# Mutations at the interface of a minibinder and a Burkholderiales GTPase

The binder covered a surface of the target, a Burkholderiales GTPase, formed by an exposed strand, neighbouring loops and a helix bearing both hydrophobic and basic side chains. All structures and binding changes described here were computed, not measured.

Target sequence: MESAASKQSRVQLLAGSIYQAREAWINTAIATLPSGTKVGVLLEGLPTGSPLLHTSSHLLVERIAPGCFCCIGQLAMKVTLHRLMRRQLDYLFIAINDINHIHELHLFLQTEQYSQRLKCENVMTL

Starting binder, 65 residues: QYVFEDKEYLKDVELALKEEPGYKLLSIRSFILETEDGTKYKASQAIFKDKDGNVFPILELQPIN

In silico complex, binder last:
């Protein structure tokens, strides 16, 4: 039975705009999910004030500072992504700054290493 | 600011490096940041060198509260 046994997290990718807009979008999206849904969030960027999203029993929030995403972006992503994947998440939101890198990220997540655990359902630009 | 070791962050970095053999870990450290509004973050930084000698930092933030 595919739903219970697959353990795939449903991934929503987004890029563009400013950090606050991406965090707010994710906060709104999470509010539409059923109670008890296990959610992970990976946000690129630095909050400029109090964050909207906080880690709790059903929500794991990880933030990475903006860096050079030219040749080591996958390494930076892997450090945080693997931690998120250990949590048995139902949904994973990944928000990055640069629209030009979202396609590469999408392809990276479709590789065999990740595609068995992660199902990319939505790629969005703000 | 005070610098300390975060063993879980180190574990995550080492796991990622096993999959990226072209990089070497040069340093790893954690420290506390505070924003203007008083929000505190644990910052964790790793610095890598690639096979060509280029040096690259990565940095994570986790709010404390």

The binder's first helix lay against the target helix, and its third strand paired with the target strand through backbone hydrogen bonds from binder Leu59 and Leu61 to target Ala65 and Arg63. Each variant was made from and compared with the baseline, the best design up to that point.

## The binder's sheet and its surroundings

The Ile47Thr variant was predicted to bind better than the starting design and became the baseline. Neither residue at this second-strand position made steady contact with the target. Elsewhere, binder Thr35 and Thr39 gained contacts with the target loop from Thr48 to Ser50, while binder Ile58 left target Val79, so any benefit was probably indirect.

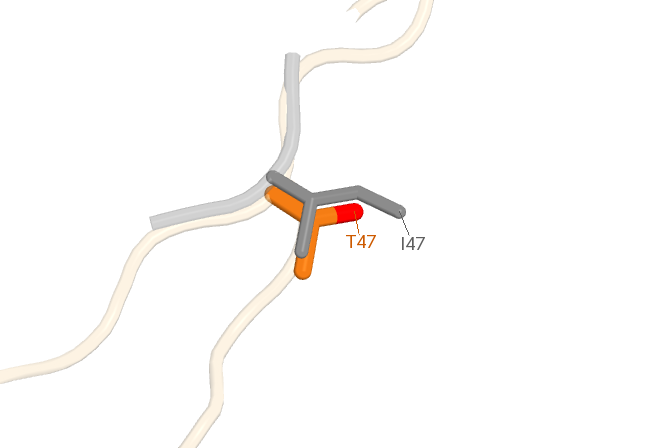
Ile47Thr, with the old side chain in gray and the new in orange; target residues, otherwise blue, are too distant to appear. In every panel, a dashed line is a polar contact in that particular model; some don't hold up in repeat predictions, and the text doesn't count them.

With Tyr9Arg/Phe56Ile/Glu60Leu, predicted binding deteriorated sharply. In the baseline, binder Tyr9 rested on target Val79 and binder Phe56 on target Ile72, while binder Glu60 made polar bonds to target Thr80 and Arg83. The variant could not be placed reliably on the target, leaving no new contacts to interpret and no single mutation to blame.

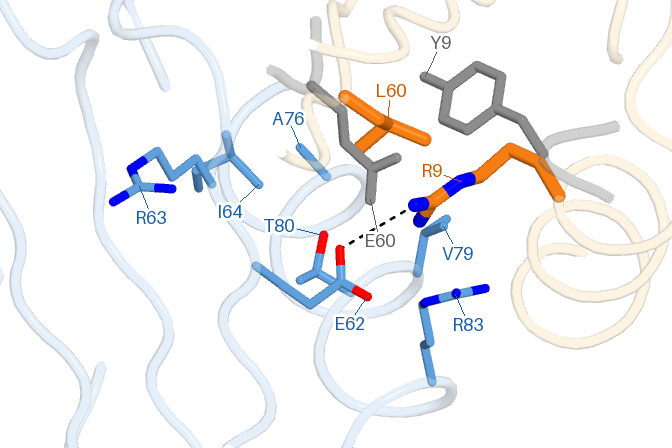
Glu60Leu and Tyr9Arg, with target Glu62, Val79, Thr80 and Arg83.

Introducing Asp37Ser/Phe56Ser/Pro63Ile improved modelled binding, and all three mutations were kept. In the third strand, Ile63 retained the proline's contact with target Pro51 and exchanged target Arg63 for His54, while Ser56 lost the phenylalanine's contact with target Ile72. Binder loop residue 37, previously against target Gly49, only grazed Ser50. The larger hydrophobic residue at binder position 63 may have suited the target loop, but its effect was not isolated.

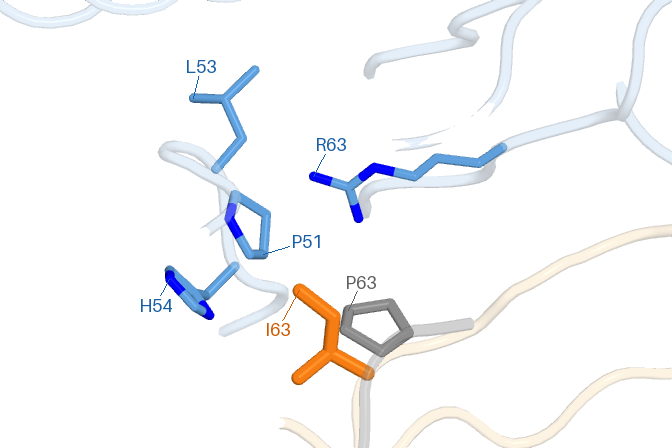
Pro63Ile, with target Pro51, Leu53, His54 and Arg63.

Compared with this baseline, Val3Leu/Thr39Ile/Phe48Leu was predicted to bind worse. Binder residue 3 stayed out of contact. In the second strand, residue 39 added target Ser50 to Pro51, and residue 48 added target Ile72 to Leu75, while helix residue Ala16 lost target Lys78. The added contacts may not have compensated for removing an aromatic ring, although the mutations were not separated.

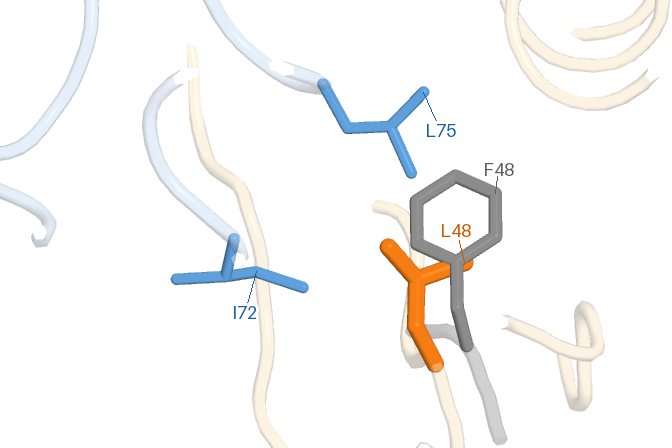
Phe48Leu, with target Ile72 and Leu75.

For Tyr23Ser/Glu60Ser, computed binding improved greatly, and the pair was carried forward. Binder loop residue 23 touched target Leu75 before and after. Binder Glu60 had bonded to target Thr80 and Arg83 but sat near the like charge of target Glu62, whereas Ser60 only brushed target Arg63 and Ile64. The binder shifted: its Tyr9 met target Arg83, its Leu15 met target Arg86, and its Asp12 moved a salt bridge from target Arg86 to Arg87. Relief of repulsion and room to settle are plausible causes. Removing the charge had not sufficed in the variant containing Glu60Leu, however, and neither serine was tested alone.

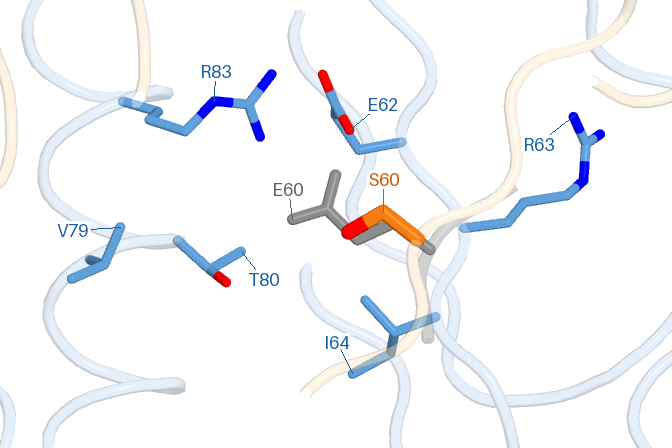
Glu60Ser, with target Glu62, Arg63, Ile64, Thr80 and Arg83.

Tyr41Met produced essentially no change in predicted binding and was not kept. Both side chains lay against target Pro47 from the second strand, suggesting that this contact needed nonpolar surface more than a ring.

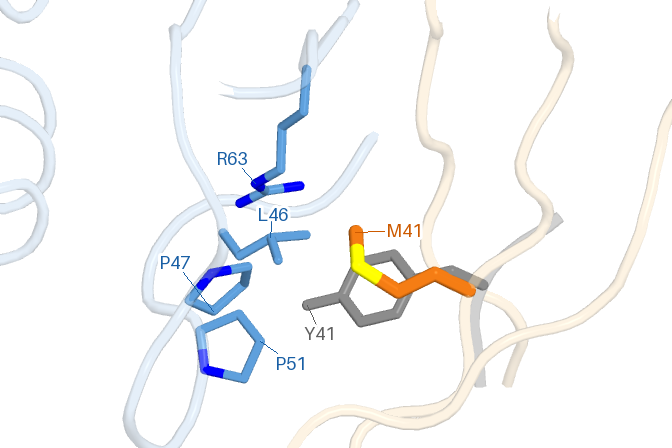
Tyr41Met, with target Leu46, Pro47, Pro51 and Arg63.

## Along the target helix

The Asp12Ser variant was modelled as binding far worse than the baseline. Asp12, in the binder's first helix, had formed salt bridges with target Arg83 and Arg87. Serine still touched Arg83, hydrogen-bonded to its backbone and reached target His82, but both bridges disappeared and the binder shifted. A neutral hydroxyl apparently could not replace a negative charge beside these arginines.

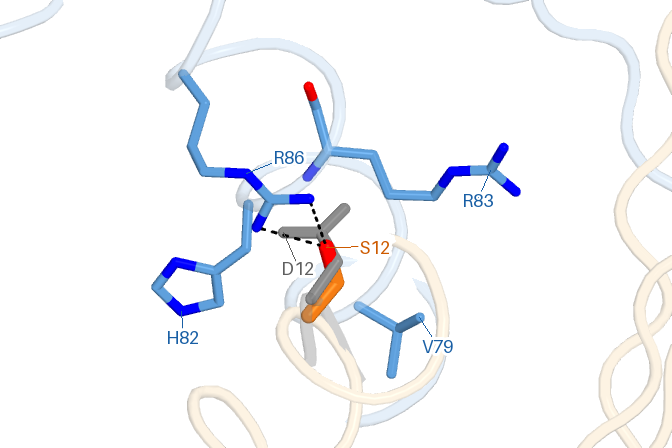
Asp12Ser, with the old binder overlaid on the new pose beside target Val79, His82, Arg83 and Arg86.

With Tyr9Gln, expected binding fell steeply. The tyrosine, about a helical turn from binder Asp12, had lain against target Arg83, whereas glutamine found no steady partner. Binder Ala16 and Ser56 also lost contacts. An aromatic ring offers arginine a broad face, which may have helped hold the helix in place.

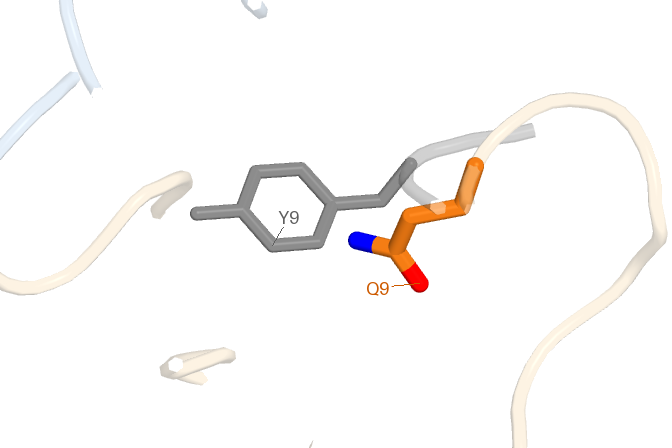
Tyr9Gln, with the old binder overlaid on the new pose and no target residue near enough to draw.

Introducing Phe48Trp caused a large loss of predicted binding. The phenylalanine had reached from the second strand to target Leu75, Ala76 and Val79. Tryptophan lost Val79, and the binder's helix contacts rearranged. The bulkier ring probably fitted this hydrophobic patch poorly.

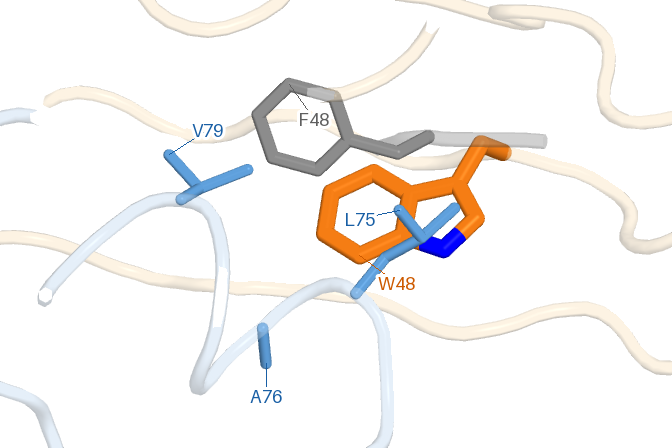
Phe48Trp, with target Leu75, Ala76 and Val79.

Next to the baseline, Leu15Gln/Pro57Leu was predicted to bind worse. Binder helix residue 15 still lay against target Arg86, and third-strand residue 57 still only skimmed target Ala76. The contacts did not explain the decline.

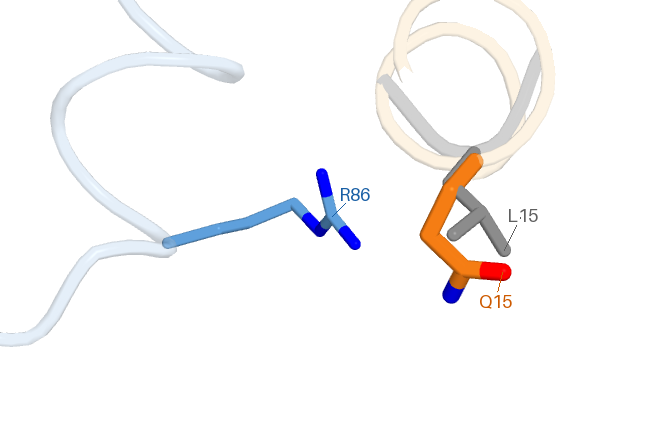
Leu15Gln, with target Arg86.

For Asp12Glu/Glu19Asp/Ser56Phe, computed binding deteriorated greatly. In the binder's helix, Glu12 preserved the bridges to target Arg83 and Arg87, but the shorter Asp19, though still on target His82, lost the bridge to target Arg117. Binder Phe56 gained target Leu75 and gave up the serine's hydrogen bond to the backbone of target Ala76. Either lost bond could have contributed.

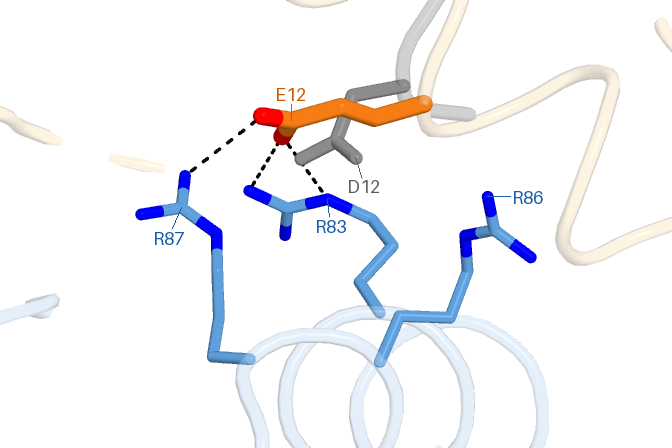
Asp12Glu, with target Arg83, Arg86 and Arg87.

## Around target Leu75

Lys49Leu/Asp50Ile brought a large drop in modelled binding. In the second strand, Asp50 had rested on target Leu75 and Lys49 had grazed it, but neither replacement held any steady contact. The binder's helix also exchanged several partners. Adding hydrophobic side chains near a target leucine thus did not produce packing against it.

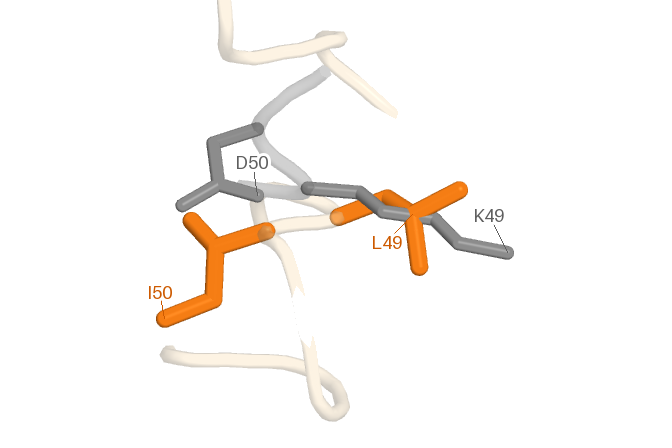
Lys49Leu and Asp50Ile, with the old binder overlaid on the new pose and no target residue near enough to draw.

Ser56Phe alone was predicted to bind worse than the baseline. The ring kept contact with target Gln74 and added Leu75, but could not hydrogen-bond to the backbone of target Ala76, which binder Phe48 also ceased to touch. A small hydroxyl side chain therefore seemed better suited here. The decline was smaller than with Asp12Glu/Glu19Asp/Ser56Phe, implying a further cost from one or both acidic swaps.

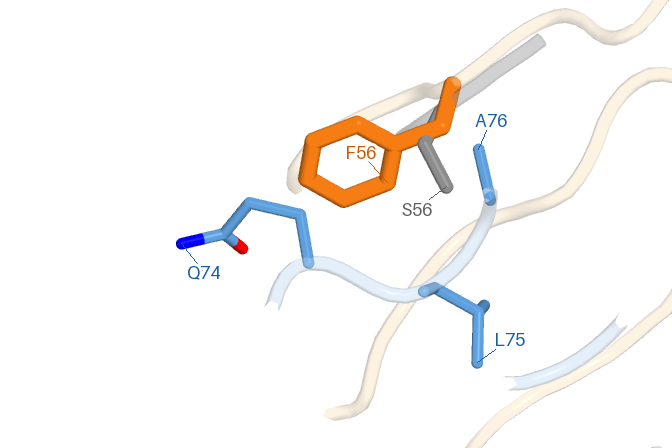
Ser56Phe, with target Gln74, Leu75 and Ala76.

## The middle of the binder's helix

With Leu15Tyr, predicted binding remained about the same, and leucine was retained. Both residues lay against target Arg86, suggesting that the site had room for a ring but gained little from it.

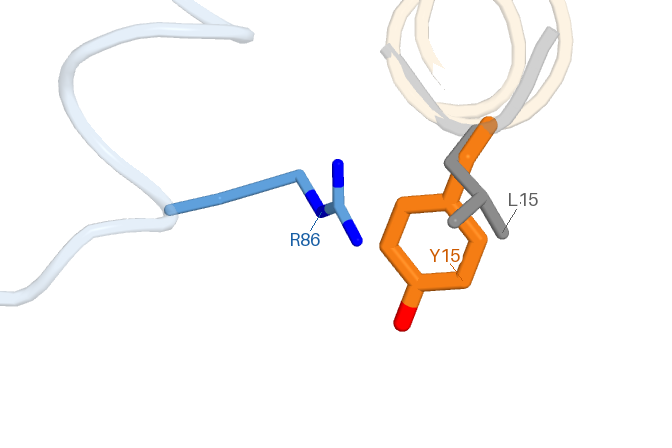
Leu15Tyr, with target Arg86.

Introducing Val13Glu/Ala16Leu greatly weakened computed binding. Binder Ala16 had nestled among target Val79, His82 and Arg83, whereas leucine reached only Val79. Binder Glu13 lost the valine's light contact with target Val79 and Arg83, and binder Asp12 lost its bridge to target Arg87. Crowding between the helices at position 16 is a reasonable inference, though the glutamate may share responsibility.

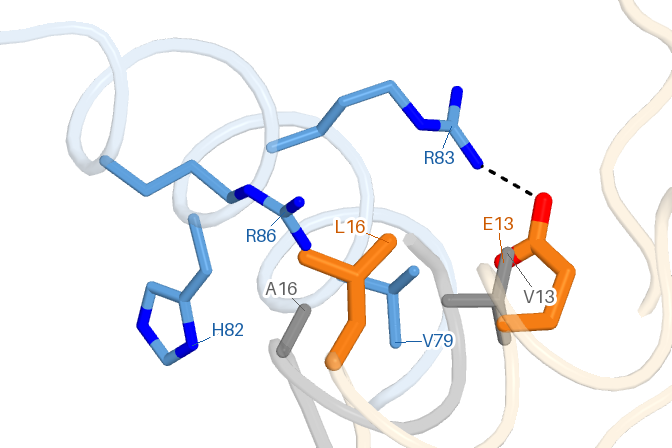
Val13Glu and Ala16Leu, with target Val79, His82, Arg83 and Arg86.

The Leu15Met variant was predicted to bind about as well as the baseline and was not adopted. Like leucine and tyrosine, methionine lay against target Arg86, presumably offering comparable nonpolar surface.

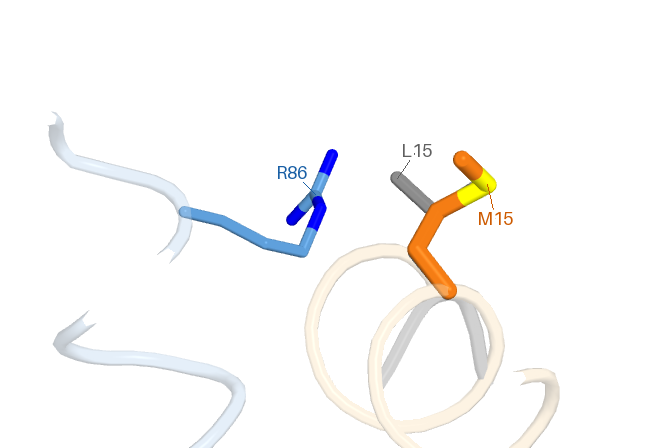
Leu15Met, with target Arg86.

## The whole interface

The best design carried Tyr23Ser/Asp37Ser/Ile47Thr/Phe56Ser/Glu60Ser/Pro63Ile. Its interface was modelled with confidence, and it was predicted to bind far better than the start.

Final binder: QYVFEDKEYLKDVELALKEEPGSKLLSIRSFILETESGTKYKASQATFKDKDGNVSPILSLQIIN

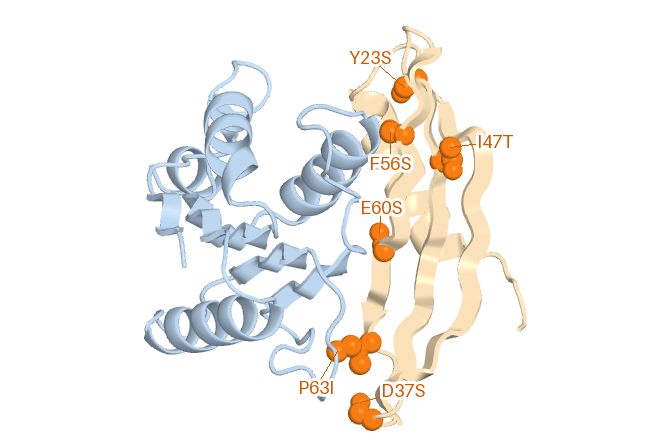
The final complex, with the target in pale blue, the binder in pale orange and the mutated side chains as orange spheres.

The predictions favored a binder helix matched to the target's basic residues: an aspartate at position 12 for target Arg83 and Arg87, a tyrosine at 9 against target Arg83 and, less certainly, a small residue at 16 and a glutamate at 19 long enough to reach target Arg117. In the binder's sheet, they favored phenylalanine at 48 over target Leu75, Ala76 and Val79, and serine at 56 beside the target backbone, with strand pairing retained through binder Leu59 and Leu61. Threonine at 47 was favored without steady contact, while serines at 23, 37 and 60 and isoleucine at 63 were supported only in combinations.

Binder positions 15 and 41 tolerated other largely nonpolar side chains. The predictions argued against removing the charge at 12 or the ring at 9 and against adding bulk at 48 or 56. On evidence from paired mutations, they also discouraged enlarging residue 16, making 49 and 50 hydrophobic, and leaving an acidic side chain beside target Glu62.